Designing a minibinder against a PTS EIIA type-1 domain-containing protein

The target is a PTS EIIA type-1 domain-containing protein from Actinomycetes, represented by this sequence: MSIAVYAPVSGTVAALTTVPDPVFSAGIVGPGWAVDPFPGGLTVLSPCTGVVKKATPHAYIIVTPEGHNVLVHLGVDTVKLKGQGFLSLVGDGREISAGQPIAVWNTSVAQKAELSICTPVVCMGKMLPTRLSLQAEAKIEAGKPLFTID

The starting design is a minibinder of 69 residues: DRIKPPKASYDKLDKAVEDKDLDLLLGTMKGMLKEAMKHPNARLRAQAVEDVEKTFAFYASLWMEKSDQ

Predicted complex (target, then binder):
């Protein structure tokens, strides 16, 4: 039975190998894809139904009922912004549905700081899935299936 | 001629787990990976990268368990 993981932002779908951060591009966190968002004021959507395990302004981990941990990381090195440009709509422990808003993100703050806005969406944790299937073409709208965990 | 990860990197990983600090976890792993990728010998570099992957798997697991509390 496949579990869908949905795009948190609209943009261009990219392989993790293109992420300008080796912790993602070398695959050590886990498998997934990235979205290079269309820039602007974004409403970031939860990629899955589950419970928020961790929420920071720029990073969200949701655990699904099946036990998958899905990390959405908004940009690269965006921890350096100290929350500027982000408004978190959820906190740790919150029950959420796929497609539910989890953050508001003004990407121009990161861009003016010369930080990438590339957004990895990856599985992480002890039991990583062994097969993911891309469900998107080159572009994707937020809330549409990005990949499945098979 | 090898620069091994310092004890301070493992202290930071312990701290990241204790404090439920995702950014410290990812940032420390990024630093360790960058050092591993500098090994000039391909076999030693592959081994060092594999060691970083195993270290991440271990500490990410601990971090996940701590974050459930």
């Amino acid at each position: 039975m496949s579990i869908a993981v949905y795009a948190p932002v609209s943009g261009t779908v990219a392989a993790l190998t293109t992420v300008p951060d080796p912790v993602f591009s070398a695959g050590i966190v886990g498998p997934g894809w990235a979205v290079d968002p269309f820039p602007g004021g974004l409403t970031v959507l939860s990629p899955c139904t589950g419970v928020v395990k961790k929420a920071t302004p720029h990073a969200y981990i949701i655990v699904t009922p099946e036990g998958h941990n899905v990390l959405v990381h908004l940009g690269v090195d965006t921890v350096k912004l100290k929350g500027q440009g982000f408004l978190s709509l959820v906190g740790d422990g919150r029950e959420i549905s796929a497609g539910q808003p989890i953050a508001v993100w003004n990407t121009s703050v990161a861009q003016k700081a010369e930080l990438s806005i590339c957004t990895p969406v990856v599985c992480m944790g002890k039991m990583l899935p062994t097969r993911l299937s891309l469900q998107a073409e080159a572009k994707i709208e937020a809330g549409k299936p990005l990949f499945t965990i098979d | 001629d090898r620069i091994k990860p310092p004890k301070a990197s493992y202290d930071k990983l312990d701290k990241a787990v204790e404090d439920k600090d995702l950014d410290l976890l990812l940032g420390t792993m990024k630093g360790m990976l960058k050092e591993a990728m500098k090994h000039p010998n391909a076999r030693l570099r592959a081994q060092a990268v594999e060691d970083v992957e195993k270290t991440f798997a271990f500490y990410a697991s601990l971090w996940m368990e701590k974050s459930d509390q």

All structures and binding outcomes described here are computed predictions, not experimental measurements.

Is a design with D to I at position 23, K to A at position 30 and M to R at position 64 a downgrade from the starting binder? Yes, a large predicted downgrade. In the starting binder, D23 on helix 2 hydrogen bonds to target H58 and rests against target V79, while K30 on the same helix forms salt bridges with target D21 and D77. M64 on helix 3 lies among target K53, N69, M124 and G125. The variant cannot be placed reliably on the target. Removing polar partners and bringing a positive charge near target K53 could both hurt, but their effects cannot be separated here.

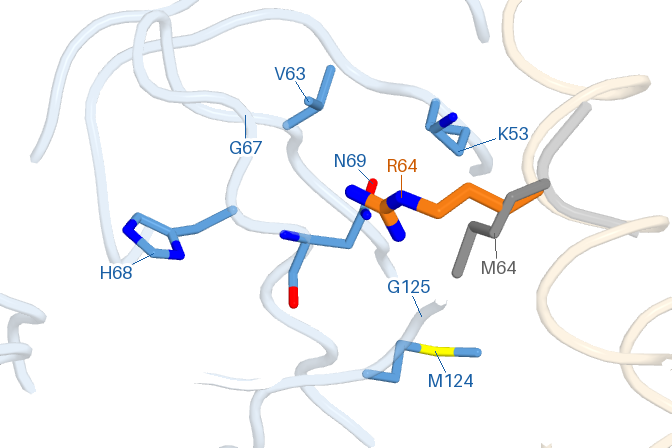
M to R at position 64, overlaid on the starting pose, with the old side chain gray, the new one orange and target residues including K53, N69 and M124 blue. In every panel, a dashed line is a polar contact in that particular model; the text counts only contacts that most of the models share.

How does D to P at position 23 rank against the current lead, still the starting design? Below it in predicted binding. Proline keeps the contact with target V79 but loses the hydrogen bond to target H58. Binder W63 gains a contact with target K53, which apparently does not make up for that bond.

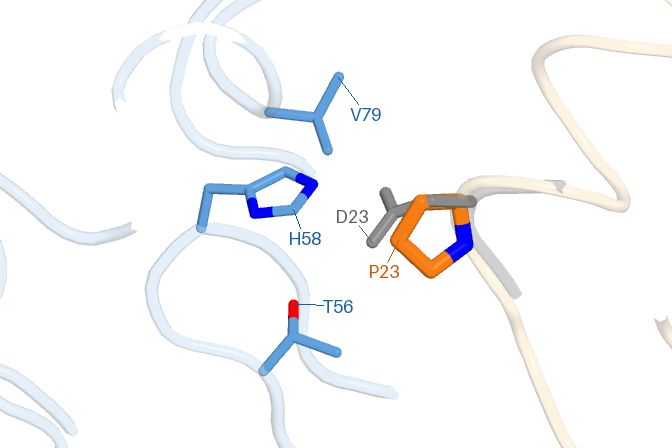
D to P at position 23, beside target T56, H58 and V79.

Is binding up, down or flat after D to V at position 23? Down, the prediction says. Valine also touches target V79, and its side chain cannot hydrogen bond to target H58. Elsewhere, binder K30 gains target V23 and binder K34 loses target P22. The missing bond, shared with proline, is the likeliest cause.

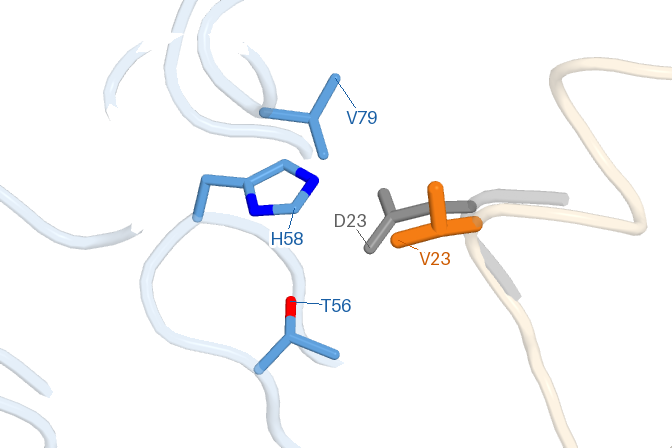
D to V at position 23, beside target T56, H58 and V79.

Can a design with D to L at position 23 out-bind the current lead? No, it is predicted to fall far short. No dependable bound arrangement emerges. Leucine gives up the polar group that meets target H58, and its extra bulk may be harder to accommodate than proline or valine.

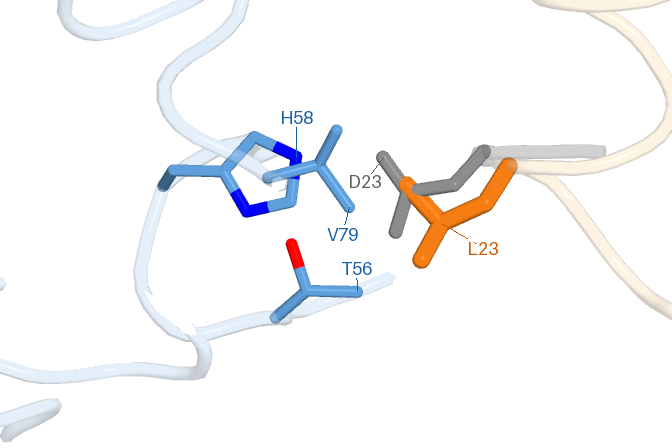
D to L at position 23, with target T56, H58 and V79.

What effect does D to F at position 23 have on affinity? Predicted affinity decreases sharply. Again the binder's placement is uncertain, so there are no new contacts to read. Together, these replacements suggest that the site by target H58 and V79 prefers a small hydrogen-bonding side chain to a hydrophobic one.

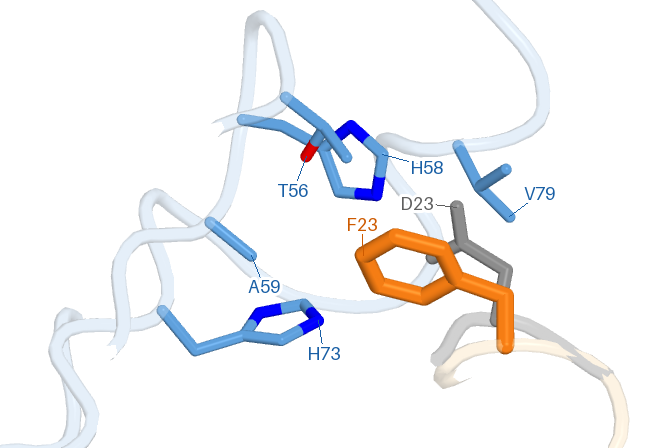
D to F at position 23, with target T56, H58, A59, H73 and V79.

Does the binder lose affinity with L to A at position 26? Yes, a great deal of predicted affinity is lost. L26, on helix 2, only grazes target V29 and H73, yet the alanine design has no reliable docking position. Such light contacts do not explain the loss. Leucine may also support the binder's own helix packing, which a methyl group would do poorly.

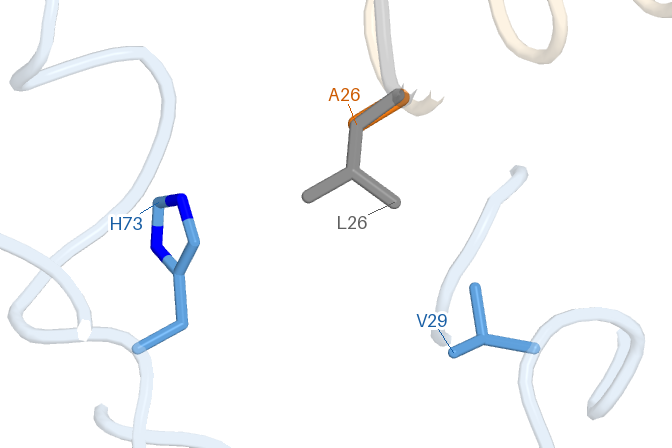
L to A at position 26, with target V29 and H73.

Should V to L at position 52 be considered a downgrade? No, it is a large predicted upgrade, and this design becomes the current lead. The residue sits on helix 3 and only brushes target I28, before and after. Binder F56, however, gains a contact with target M124, while binder L33 loses one with target I28. The longer side chain may act indirectly, adjusting how the helices present their hydrophobic face.

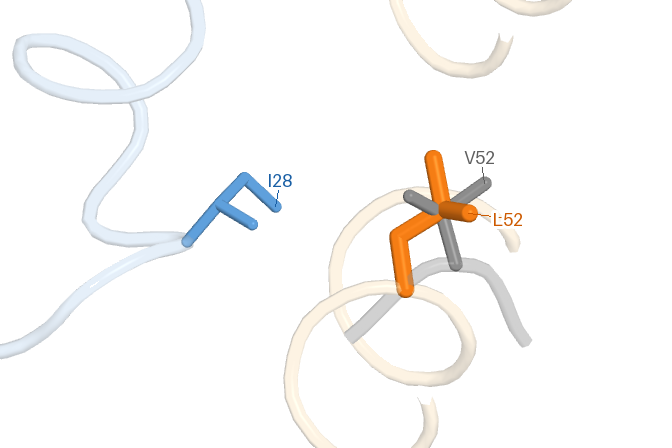
V to L at position 52, near target I28.

Where does a design with K to E at position 20, D to I at position 23 and F to L at position 56 rank against the current lead? Far below it in modelled binding. Binder K20, in a loop, has a backbone hydrogen bond to target K54, which glutamate hardly reaches. I23 lies against target T56, H58 and V79 but lacks aspartate's hydrogen bond. L56 keeps target I28 and gives up V29 and M124. Binder M64 also loses its backbone hydrogen bond to target K53. New contacts from binder M29 and L33 apparently do not compensate, and no single replacement can be blamed.

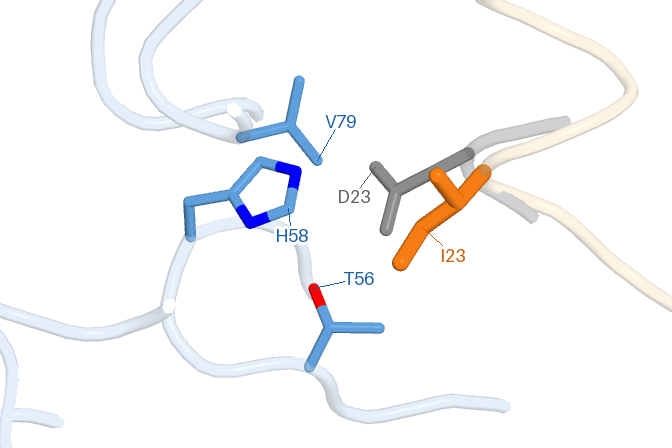
D to I at position 23, beside target T56, H58 and V79.

Does binding go up, go down or stay flat after L to F at position 22, K to Y at position 30 and K to R at position 34? Far down, by prediction. All three lie on helix 2. F22 keeps target I61 and trades target K54 for L71 and M124. Y30 meets target P22 and V23 but forfeits the salt bridges to target D21 and D77, and R34 loses lysine's contact with target P22. Removing the charge that faces two aspartates is a plausible cost, though it is not tested alone.

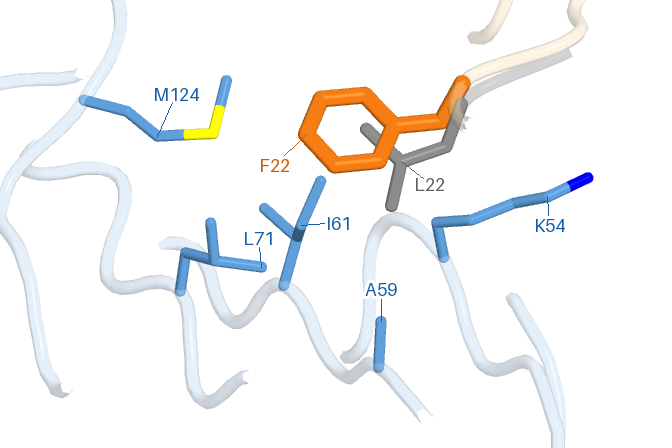
L to F at position 22, with target K54, I61, L71 and M124.

Can K to R at position 30 make the binder outperform the current lead? No, they tie in predicted binding, and lysine stays. Arginine keeps the salt bridge to target D21, loses the one to D77 and adds a contact with target V23. Either positive side chain seems to suit this acidic patch.

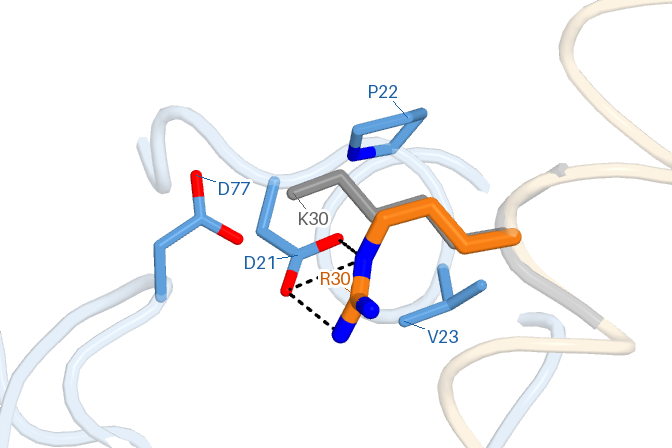
K to R at position 30, with target D21, P22, V23 and D77.

How does S to L at position 67 affect affinity? Predicted affinity increases, and the replacement is carried forward. In the current lead, this serine near the end of helix 3 scarcely reaches target K53, whereas leucine lies against both target K53 and K54. Lysine has a long hydrocarbon stem, which probably offers leucine a suitable surface. Binder M64 gains target G125 but loses its backbone hydrogen bond to target K53, and binder L22 loses target K54.

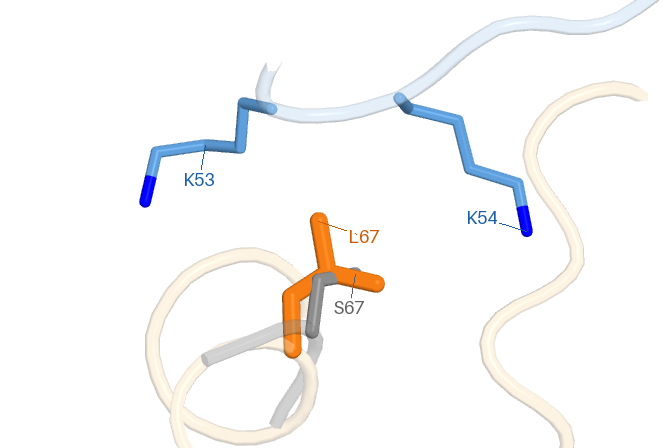
S to L at position 67, beside target K53 and K54.

Does S to Q at position 61 cost any affinity? No, predicted affinity is preserved, and the current lead is unchanged. Both polar side chains touch target K126 from helix 3. Binder M64 loses its contacts with target M124 and G125 without an evident penalty.

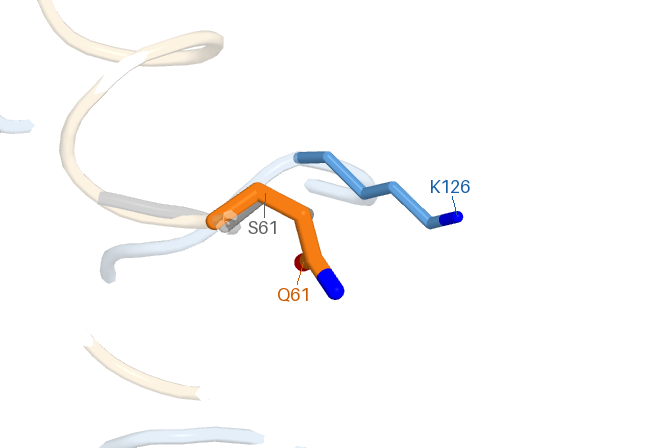
S to Q at position 61, beside target K126.

Is F to I at position 56 a downgrade from the current lead? Yes, a large one in the prediction. Phenylalanine spans target I28, V29 and M124 from helix 3, while isoleucine reaches only I28, as leucine did earlier. Contacts also shift at binder L22, K30 and M64. Being hydrophobic seems insufficient here, since the patch probably needs the reach and breadth of the ring.

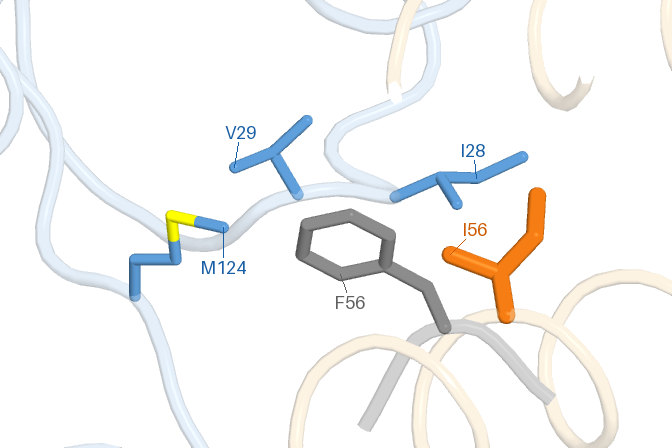
F to I at position 56, with target I28, V29 and M124.

How should a design with K to R at position 30, E to K at position 53 and W to F at position 63 be ranked? Above the current lead in predicted binding, so all three are carried forward. R30 keeps the salt bridge to target D21 and exchanges target D77 and P22 for V23. On helix 3, binder K53 touches target G27 as well as I28, while F63 only skims target I61, where tryptophan met both target K54 and I61. Binder M29 gains target I28, and binder M64 moves from target G125 to I61. Arginine alone tied earlier, so the gain may come from the other replacements or from the combination.

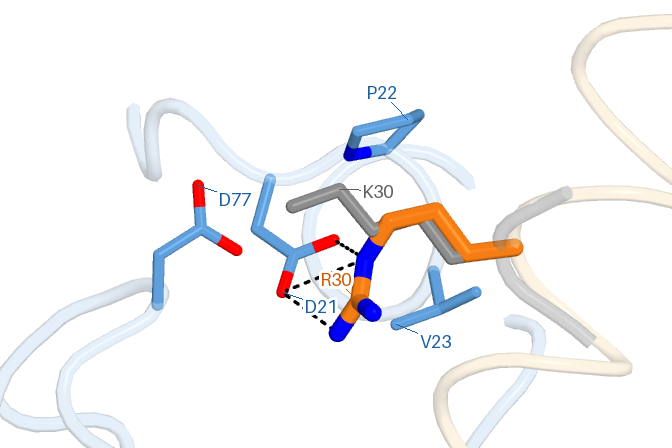
K to R at position 30, near target D21, P22, V23 and D77.

Is binding up, down or flat after K to V at binder position 53? Flat, as modelled, so lysine remains. Valine keeps target I28 and loses G27. This suggests that neither the positive charge nor the extra contact matters much here.

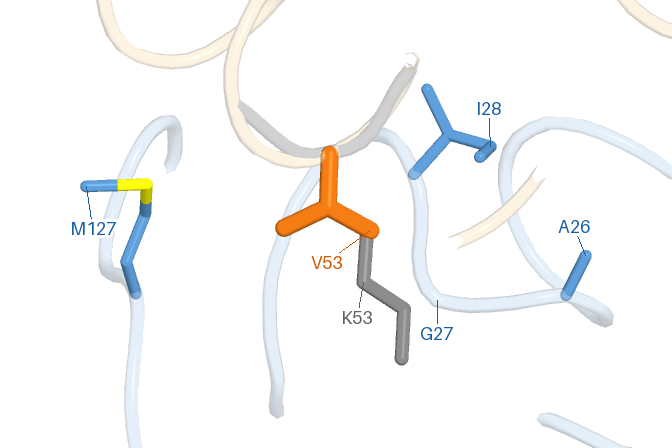
K to V at binder position 53, with target A26, G27, I28 and M127.

Can a design with D to N at position 1 bind better than the current lead? No, a tie is predicted, and aspartate stays. Neither residue makes a lasting contact with the target from this terminal loop, which probably explains why removing the charge changes little.

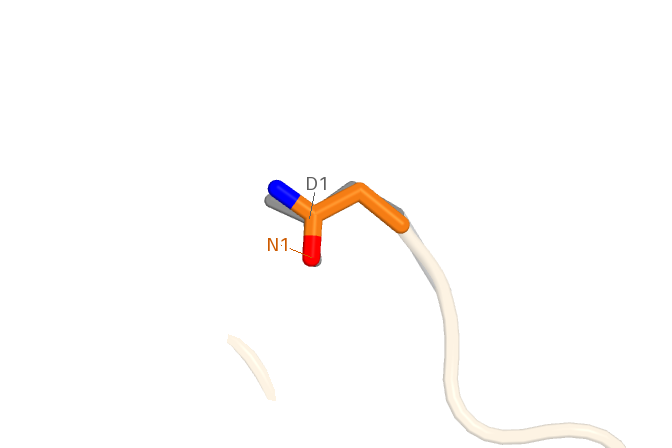
D to N at position 1, with no target residue close enough to be drawn.

What does K to I at position 34 do to affinity? It has no discernible predicted effect and is not kept. Lysine rests against target P22 from helix 2, while isoleucine only just reaches it, so this contact appears to contribute little.

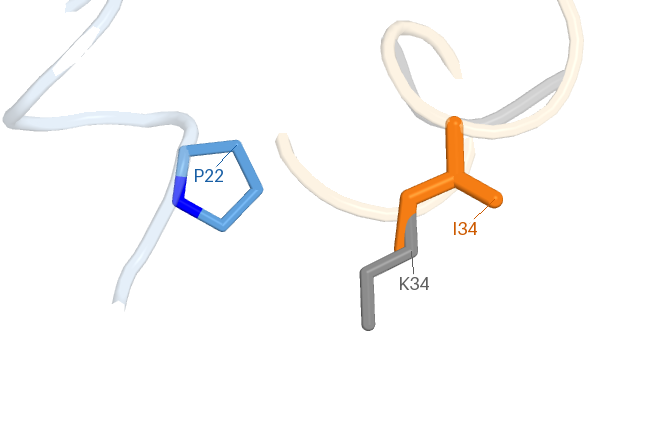
K to I at position 34, near target P22.

Is affinity lost with M to F at position 29? No, computed affinity holds level, and methionine is retained. Both side chains contact target I28 from helix 2, although binder K34 loses target P22 in the variant. A flexible hydrophobic chain and a ring seem to serve equally well.

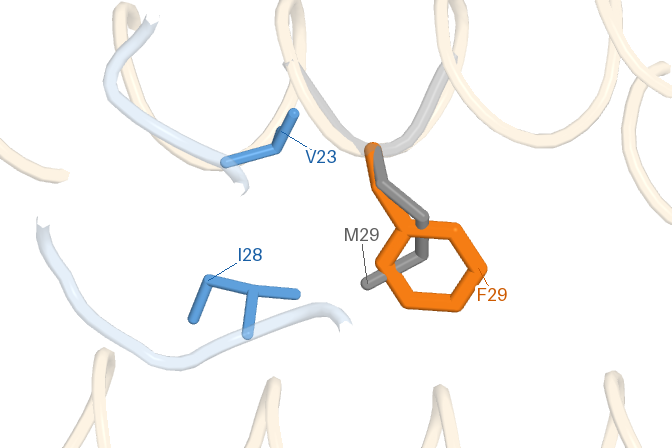
M to F at position 29, with target V23 and I28.

Should K to V at binder position 54 count as a downgrade? No, it is predicted to be essentially a lateral move, and the current lead stands. Lysine reaches target M127 from helix 3, while the shorter valine has no persistent target contact. That interaction appears dispensable.

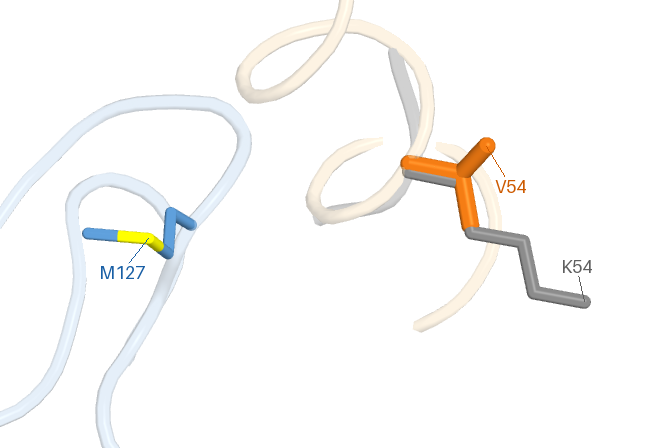
K to V at binder position 54, near target M127.

The best design overall carries K to R at position 30, V to L at position 52, E to K at position 53, W to F at position 63 and S to L at position 67. It is predicted to bind far better than the starting design, with a confidently modelled interface.

Its sequence is: DRIKPPKASYDKLDKAVEDKDLDLLLGTMRGMLKEAMKHPNARLRAQAVEDLKKTFAFYASLFMEKLDQ

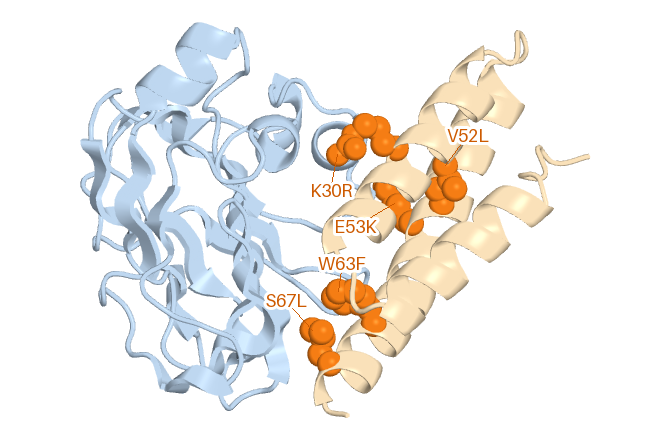
The final complex, with the target pale blue, the binder pale orange and the side chains that differ from the start as orange spheres.

The predictions favor a binder whose helices 2 and 3 cover the hydrophobic patch at target I28, V29 and M124 and place polar partners around it. That means phenylalanine at binder position 56, with leucines at 26 and 52, which matter more than their modest contacts suggest. Around these, they favor aspartate at 23 for target H58, lysine or arginine at 30 for target D21, and leucine at 67 along target K53 and K54. The best design also retains M64 against target I61 and M124, and a salt bridge from D68 to target K53, though neither is tested alone.

Binder positions 1, 29, 34, 53, 54 and 61 tolerate the single replacements tried. The predictions argue against a nonpolar residue at 23, alanine at 26 or a smaller aliphatic side chain at 56 and, less certainly, against removing the positive charge at 30.